The target was a Sel1-like repeat protein from Mameliella, or possibly one domain of it. Its binding site lay across several helices and their connecting loops, where aromatic side chains were flanked by charged ones.

Target sequence: MYENGLGVEQSDTLAARWYRKAADQGHASAQNSLGVMYIRGRGVAQSDKLATQWYRKSADQGYRYAQYSLGVMYEEGRGVPASPAEAARLYVEGLKLGDDWAVERDVSDWDQATARAMQEKLKKRDLYDGPVDGQIGPDSRDAMRALLPN

Starting design, a 92-residue minibinder: RMIEMVKSILADLEDMEKKSQDPKLKKRIRKLKKQLKKLLKLAKANKAAGPGSGSKKTEKILMKILEKLFAEFADITHEFRNEDAKIARRNQ

Folding the sequences together gives this model.
């Protein structure tokens, strides 16, 4: 039971209840998992708004996987108005916490405004010298790797 | 209901342990499995003792322990899914 959408319907309902109990106790990993369940409508009625609210609670506690979860919501405008700048900020925070998702992300999956916002943040940090063109190439990925902790 | 959840978590952990190539994650999985097996044994013993005021108080304690272990399970699941995605990309 990988909680993120592979259980049977009754098992999903039970998993959502336990994630909620743990999330209410402040466990950031459970808050992130509950957000995923709202995104997929597994064990709860689908809701981008509730997913984003739970992701934010988890991200505010510094849970690294919640940074990209919330970032994608801002990139796509789900449960919140779209904001490439906020998405990029969150992806930077995720990298700083050791989540390499943004480095490993398929180049074709980047929203172009968000890719440019990411390049701008890397440039402001003196990690990237290239153009702000939305093309996440090796130089952009190397700059992102420089944010990962050693 | 608690017993069913714990059994489901143990099955998932067993599968993740077999598939993981990360020794640190495997060690976390084994530790959580041991804790859950102990919890399962206590939950079964409490159920077998039958209804009573002590049985309900014991169940509440076991439920709070499970809440903490479920958070650890959630984190292990996130780590495992991240590892699994990286392995899939390397095998493309």
């Amino acid at each position: 039971m990988y909680e993120n959408g592979l259980g049977v319907e009754q098992s999903d309902t039970l998993a959502a209840r336990w994630y909620r109990k743990a999330a209410d106790q402040g466990h950031a990993s459970a808050q992130n998992s509950l957000g995923v369940m709202y995104i997929r409508g597994r064990g709860v009625a689908q809701s981008d708004k509730l997913a984003t609210q739970w992701y934010r609670k988890s991200a505010d506690q510094g849970y690294r996987y919640a940074q990209y979860s919330l970032g994608v919501m801002y990139e796509e405008g789900r449960g919140v108005p779209a904001s490439p700048a906020e998405a990029a900020r969150l992806y930077v925070e995720g990298l700083k916490l050791g989540d390499d998702w943004a480095v490993e992300r398929d180049v074709s999956d980047w929203d172009q405004a968000t890719a440019r916002a990411m390049q701008e943040k890397l440039k402001k940090r003196d990690l990237y010298d290239g153009p702000v063109d939305g093309q996440i190439g090796p130089d952009s990925r190397d700059a992102m790797r420089a944010l990962l902790p050693n | 209901r608690m017993i069913e959840m714990v059994k489901s978590i143990l099955a998932d952990l067993e599968d993740m342990e077999k598939k993981s190539q990360d020794p640190k994650l495997k060690k976390r999985i084994r530790k959580l499995k041991k804790q859950l097996k102990k919890l399962l044994k206590l939950a079964k013993a409490n159920k077998a003792a039958g209804p009573g005021s002590g049985s309900k108080k014991t169940e509440k304690i076991l439920m709070k322990i499970l809440e903490k272990l479920f958070a650890e399970f959630a984190d292990i699941t996130h780590e495992f899914r991240n590892e699994d995605a990286k392995i899939a990309r390397r095998n493309q």

All structures and outcomes described here were computed with a structural model and, although plausible, have not been measured.

The binder's third helix supplied most of the interface, running from target Trp18 and Tyr19, past Ser29, Tyr63 and Tyr65, to Asp100 and Glu104. Its first helix added contacts near target Leu14. Each step edited the incumbent, the best design so far, and edits were carried forward only when the variant outranked it.

## Step 1: F70L

F70L was predicted to diminish binding and was set aside. Binder Phe70, in the third helix, had rested against target Trp18 and Tyr19. The smaller leucine may have covered those rings less well in this design, but the variant could not be placed reliably on the target.

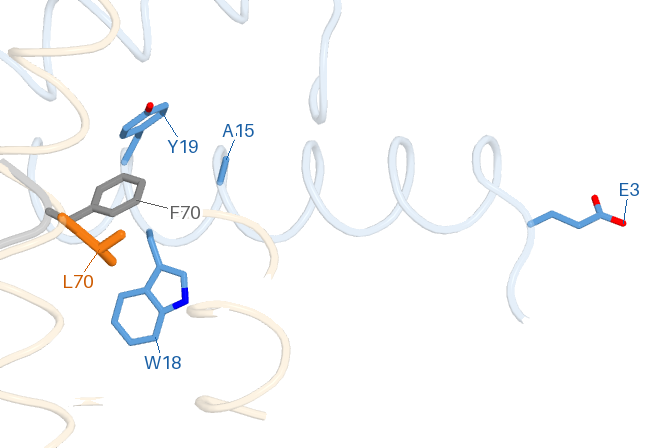
F70L near target Trp18 and Tyr19, with the old side chain gray, the new one orange and target residues blue. Each close-up shows one of several predicted models, with close polar atoms joined by dashes; the description keeps to bonds found in a majority of the models.

## Step 2: E67D, D75N, K86A

Together, E67D, D75N and K86A diminished predicted binding, so the starting design stayed. Along the binder's third helix, Glu67 had touched target Trp18 and Lys21, Asp75 had hydrogen-bonded to target Tyr63, and Lys86 had formed a salt bridge with target Asp100. No dependable complex emerged, and no single edit could be blamed.

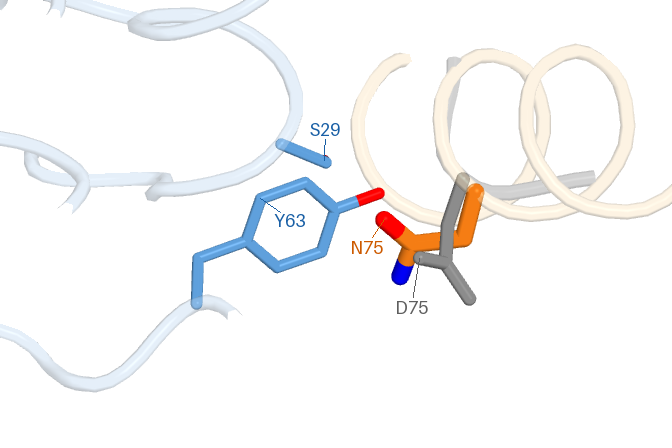
D75N near target Ser29 and Tyr63, with the variant laid onto the earlier design's pose.

## Step 3: E67I

E67I was predicted to boost binding greatly, giving a new incumbent. Isoleucine kept the glutamate's contacts with target Trp18 and Lys21 and also reached Ala22 and Gln25. A branched hydrocarbon probably suited this patch better than a carboxylate, which is costly to withdraw from water.

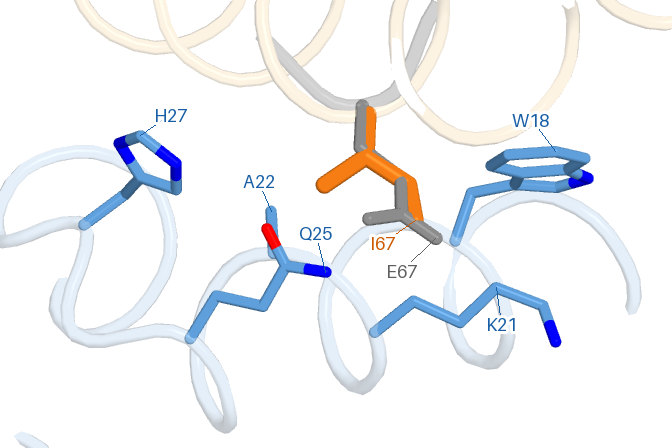
E67I among target Trp18, Lys21, Ala22 and Gln25.

## Step 4: M5F, D12Q, A71V

The combination of M5F, D12Q and A71V was predicted to diminish binding and was dropped. Binder Phe5 met target Leu14, Ala15 and Trp18 as methionine had, Val71 kept alanine's contacts with target His27 and Ser29, and Gln12 lost a faint touch on target Tyr2. Elsewhere, the binder gained contacts with target Glu104 but lost some with Tyr19 and Tyr65, perhaps because the added bulk shifted it.

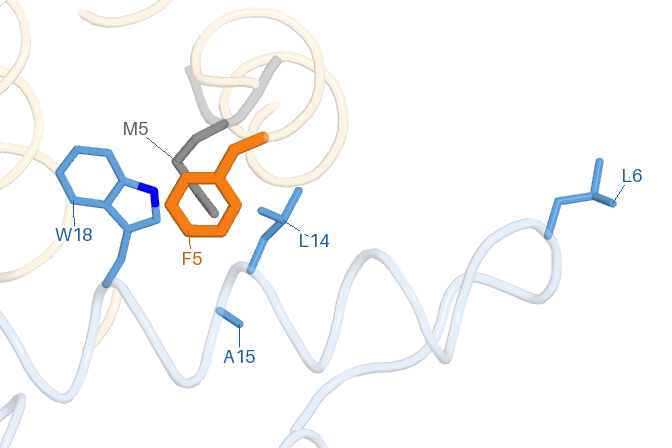
M5F beside target Leu14, Ala15 and Trp18.

## Step 5: S8A, L66F, A74M

With S8A, L66F and A74M, predicted binding diminished sharply, and the incumbent stood. Binder Ser8 had lacked a steady partner, whereas Leu66 had lain against target Trp18, and Ala74 against target Tyr19 and Ser29. Enlarging two interface residues may have caused crowding, although the variant's placement was too uncertain to tell.

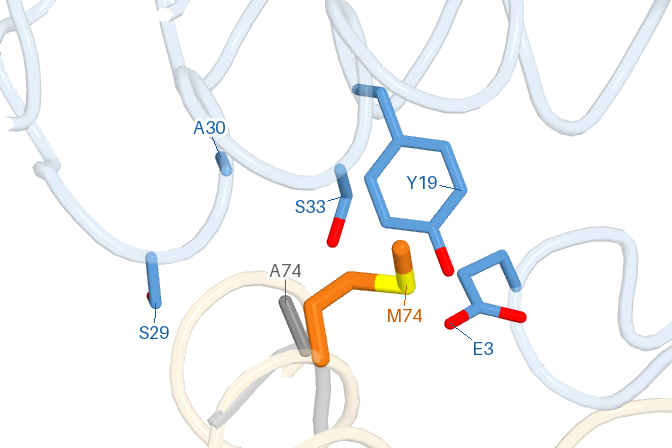
A74M near target Tyr19, Ser29 and Ala30, with the variant superimposed on the earlier design's pose.

## Step 6: I67D

I67D was rejected, as it was predicted to diminish binding greatly. Binder Ile67 had covered target Trp18, Lys21, Ala22 and Gln25, while the aspartate variant found no well-defined position. Like the comparison with glutamate, this suggested that an acid was poorly suited to the patch.

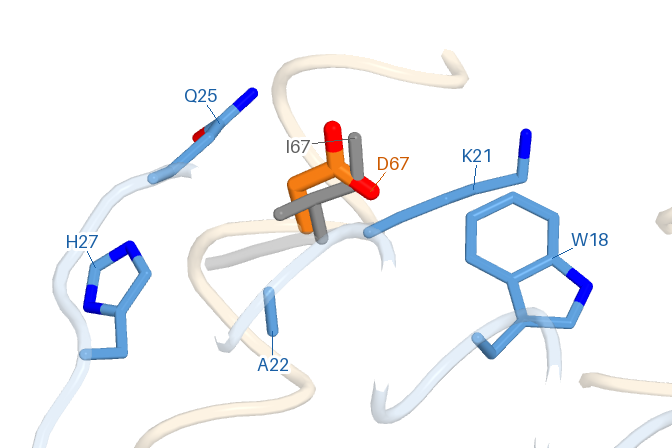
I67D near target Trp18, Lys21 and Ala22, with the variant overlaid on the earlier design's pose.

## Step 7: R1I, M5Q, D12N

R1I, M5Q and D12N jointly diminished predicted binding and were not kept. Binder residue 1 still only grazed target Leu14, and Asn12 gained a hydrogen bond to the backbone of target Gly7. Binder Gln5 retained target Leu14 and Trp18 but lost Ala15. Placing a polar amide on that nonpolar surface was a plausible cost, though it was not tested alone.

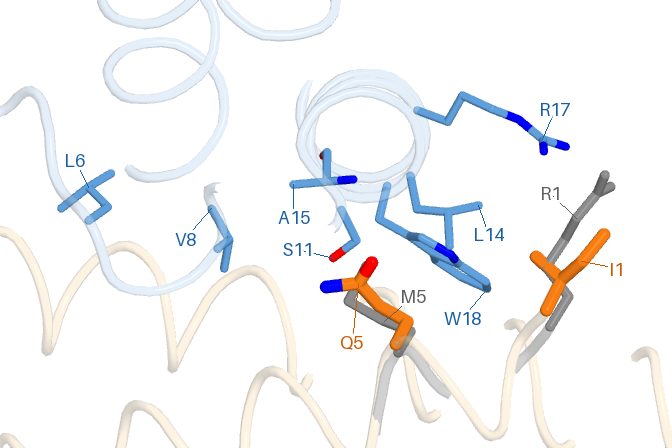
M5Q and R1I near target Leu14, Ala15, Arg17 and Trp18.

## Step 8: R81F

R81F was predicted to diminish binding severely and was discarded. Binder Arg81, in the third helix, had contacted target Glu3 while lying near the like charge of target Arg40. Phenylalanine would have removed that repulsion, but perhaps fitted poorly in such polar surroundings. Without a trustworthy model of the complex, the cause remained open.

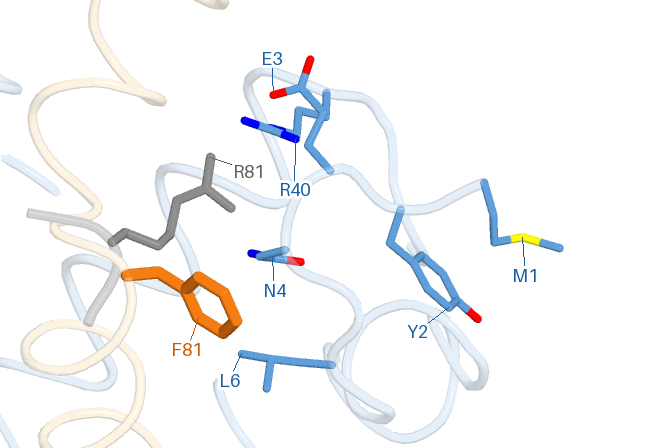
R81F near target Tyr2, Glu3 and Arg40.

## Step 9: E79L

E79L greatly diminished predicted binding, leaving the incumbent in place. Binder Glu79 had formed a salt bridge with target Arg64 and a hydrogen bond with target Tyr65. Leucine kept only the packing against that tyrosine, and binder Asn82 lost contact with it. A bulky nonpolar group was apparently unwelcome at this polar spot.

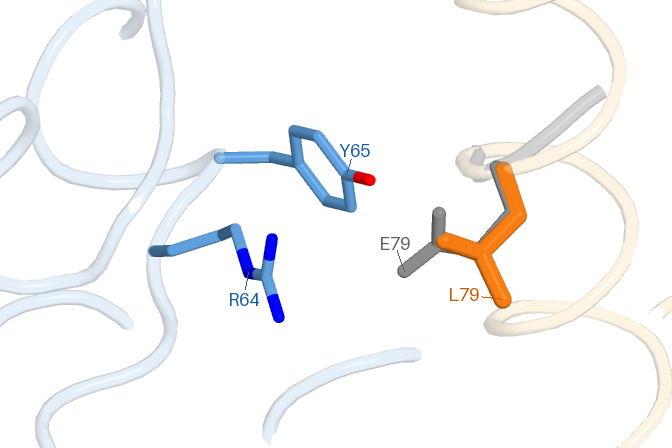
E79L beside target Arg64 and Tyr65.

## Step 10: H78N

H78N left predicted binding about the same, so histidine stayed. Binder His78 had hydrogen-bonded to target Asn32, Ser33 and the backbone of Ser29 while leaning on Tyr63 and Tyr65. Asparagine still touched target Tyr65 and made a hydrogen bond to Tyr63, which may have offset the lost network.

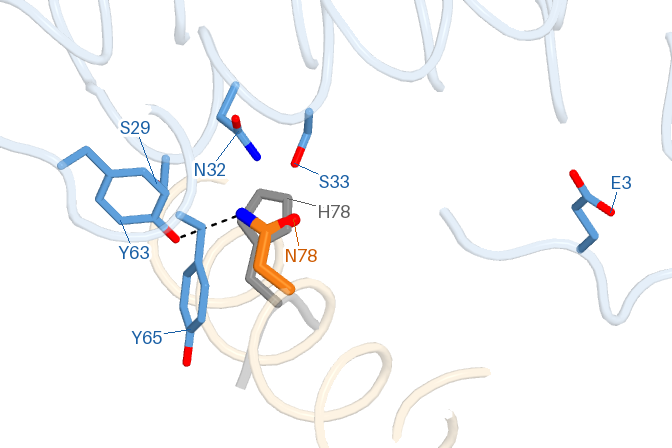
H78N among target Ser29, Asn32, Ser33, Tyr63 and Tyr65.

## Step 11: I67Y

Predicted binding diminished steeply with I67Y, and isoleucine was retained. Tyrosine still met target Trp18, Lys21 and Gln25 but not Ala22. Binder Ala74 also lost target Tyr19, and binder His78 lost target Asn32, suggesting that the large ring displaced the helix.

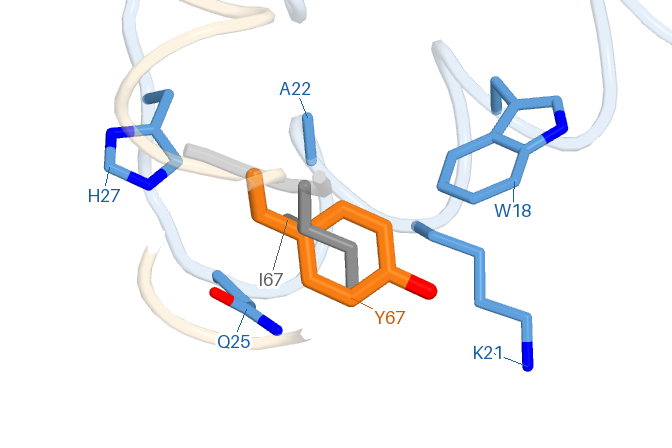
I67Y among target Trp18, Lys21, Ala22 and Gln25.

## Step 12: M63E

M63E was predicted to boost binding and entered the incumbent. Binder Met63, a helical turn from Ile67, had touched only target Trp18. Glutamate preserved that contact and added a salt bridge to target Lys21, the likely source of the gain.

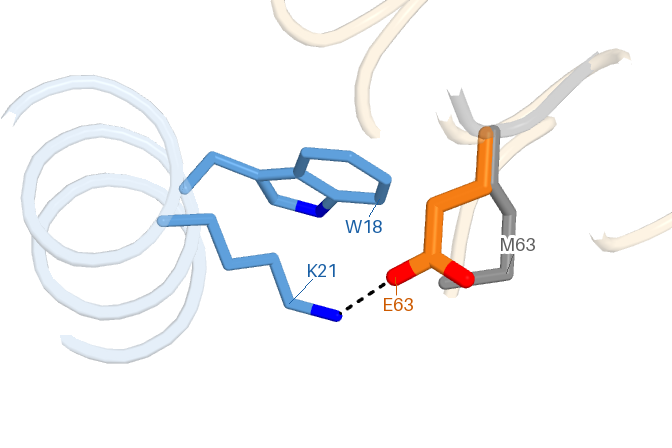
M63E beside target Trp18 and Lys21.

## Step 13: R1D, F70L, R81D

Combined, R1D, F70L and R81D boosted predicted binding, and all were carried forward. Binder Asp1, at the chain's tip, brushed target Leu14 and Trp18, while Leu70 kept phenylalanine's partners, target Trp18 and Tyr19. Binder Asp81 made only faint contacts but no longer set a positive charge beside target Arg40. The salt bridge from binder Glu63 to target Lys21 was lost, as was the contact of binder Ala74 with target Tyr19. Since F70L alone had been unfavorable in the starting design, the charge reversals plausibly helped, though neither was isolated.

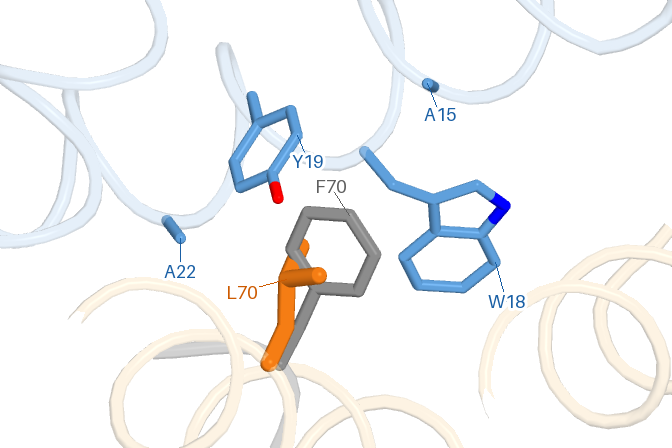
F70L near target Ala15, Trp18, Tyr19 and Ala22.

## Step 14: E63K

E63K made little difference to predicted binding and was not adopted. Lysine lay against target Trp18 as glutamate had, while the distant binder Arg89 lost its salt bridge to target Glu104. Binder Glu63 was not paired with target Lys21 in this incumbent, which may explain why reversing its charge was tolerated.

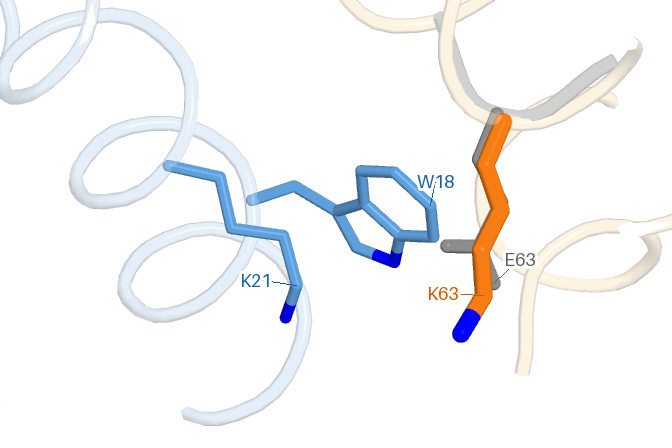
E63K beside target Trp18 and Lys21.

## Step 15: D15R, L70V, D84M

The variant carrying D15R, L70V and D84M was predicted to boost binding and became the incumbent. Binder Val70 met target Trp18 and Tyr19 as leucine had, and binder positions 15 and 84 had no lasting target contact before or after. Binder Glu63 regained its salt bridge to target Lys21, while binder Arg89 lost a hydrogen bond to the backbone of target Glu104. These contacts did not reveal which edit helped.

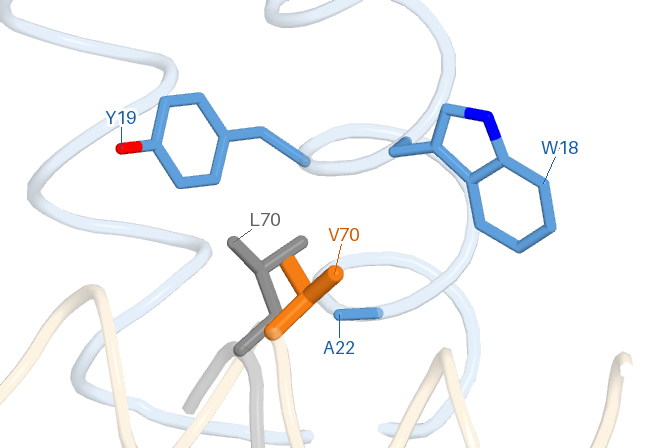
L70V near target Trp18, Tyr19 and Ala22.

## Step 16: D12Q, K44I, E79A

After D12Q, K44I and E79A, predicted binding was essentially unchanged, and the incumbent remained. Binder positions 12 and 44, in the first and second helices, had no steady target partners. Binder Ala79 gave up the bonds to target Arg64 and Tyr65 and scarcely reached the tyrosine. Unless the other edits compensated, the earlier E79L penalty probably owed more to leucine itself than to those missing bonds.

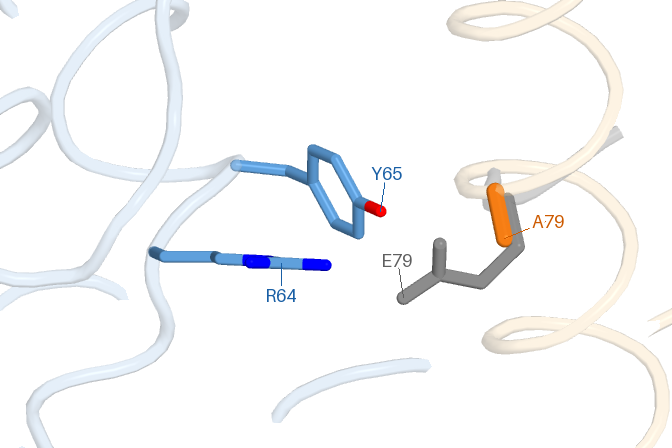
E79A beside target Arg64 and Tyr65.

## Step 17: H78S

H78S was predicted to leave binding roughly level and was not carried forward. Like asparagine, serine traded histidine's hydrogen bonds for one to target Tyr63 and stayed in contact with target Tyr65. Different polar side chains thus seemed able to serve here.

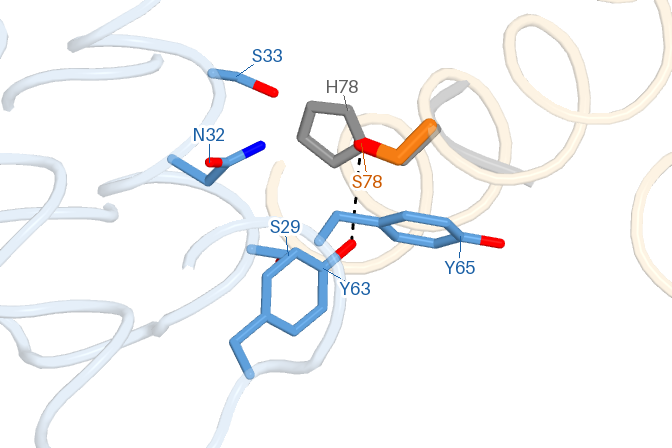
H78S among target Ser29, Asn32, Ser33, Tyr63 and Tyr65.

## The final design and what the target wants

The best design was the incumbent from step 15, with predicted binding far above the start and a confidently modelled interface. Relative to the start, it carried R1D, D15R, M63E, E67I, F70V, R81D and D84M.

Final sequence: DMIEMVKSILADLERMEKKSQDPKLKKRIRKLKKQLKKLLKLAKANKAAGPGSGSKKTEKILEKILIKLVAEFADITHEFDNEMAKIARRNQ

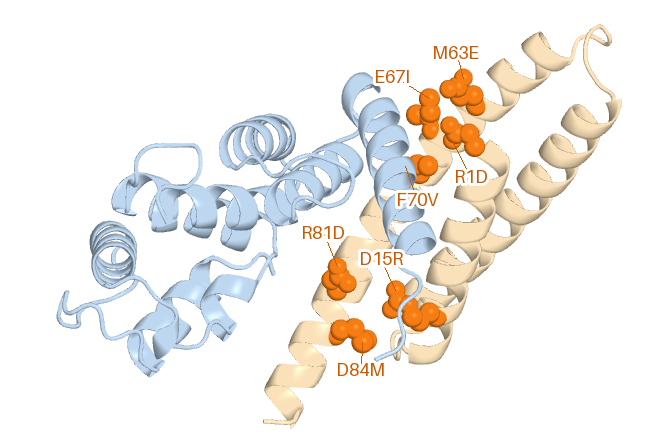
The final complex, with the target pale blue, the binder pale orange and side chains that differ from the start as orange spheres.

The predictions favored nonpolar cover for target Trp18 and its neighbors, supplied by binder Met5, Leu66, Ile67 and Val70. The clearest preference was for isoleucine at binder position 67, over either acid or tyrosine. Position 70 stayed hydrophobic, with smaller residues succeeding only alongside other edits. Alanine remained at binder positions 71 and 74, where enlargement was tried only in combinations that fared worse.

Around this core, the predictions favored complementary charges. In the final model, binder Asp1, Glu63, Glu79, Lys86 and Arg89 paired with target Arg17, Lys21, Arg64, Asp100 and Glu104, respectively, though not every pair appeared essential. Binder Asp75 hydrogen-bonded to target Tyr63, and binder position 78 accepted histidine, asparagine or serine. At this polar end of the third helix, the predictions argued against bulky hydrophobic residues, notably leucine at 79 and phenylalanine at 81.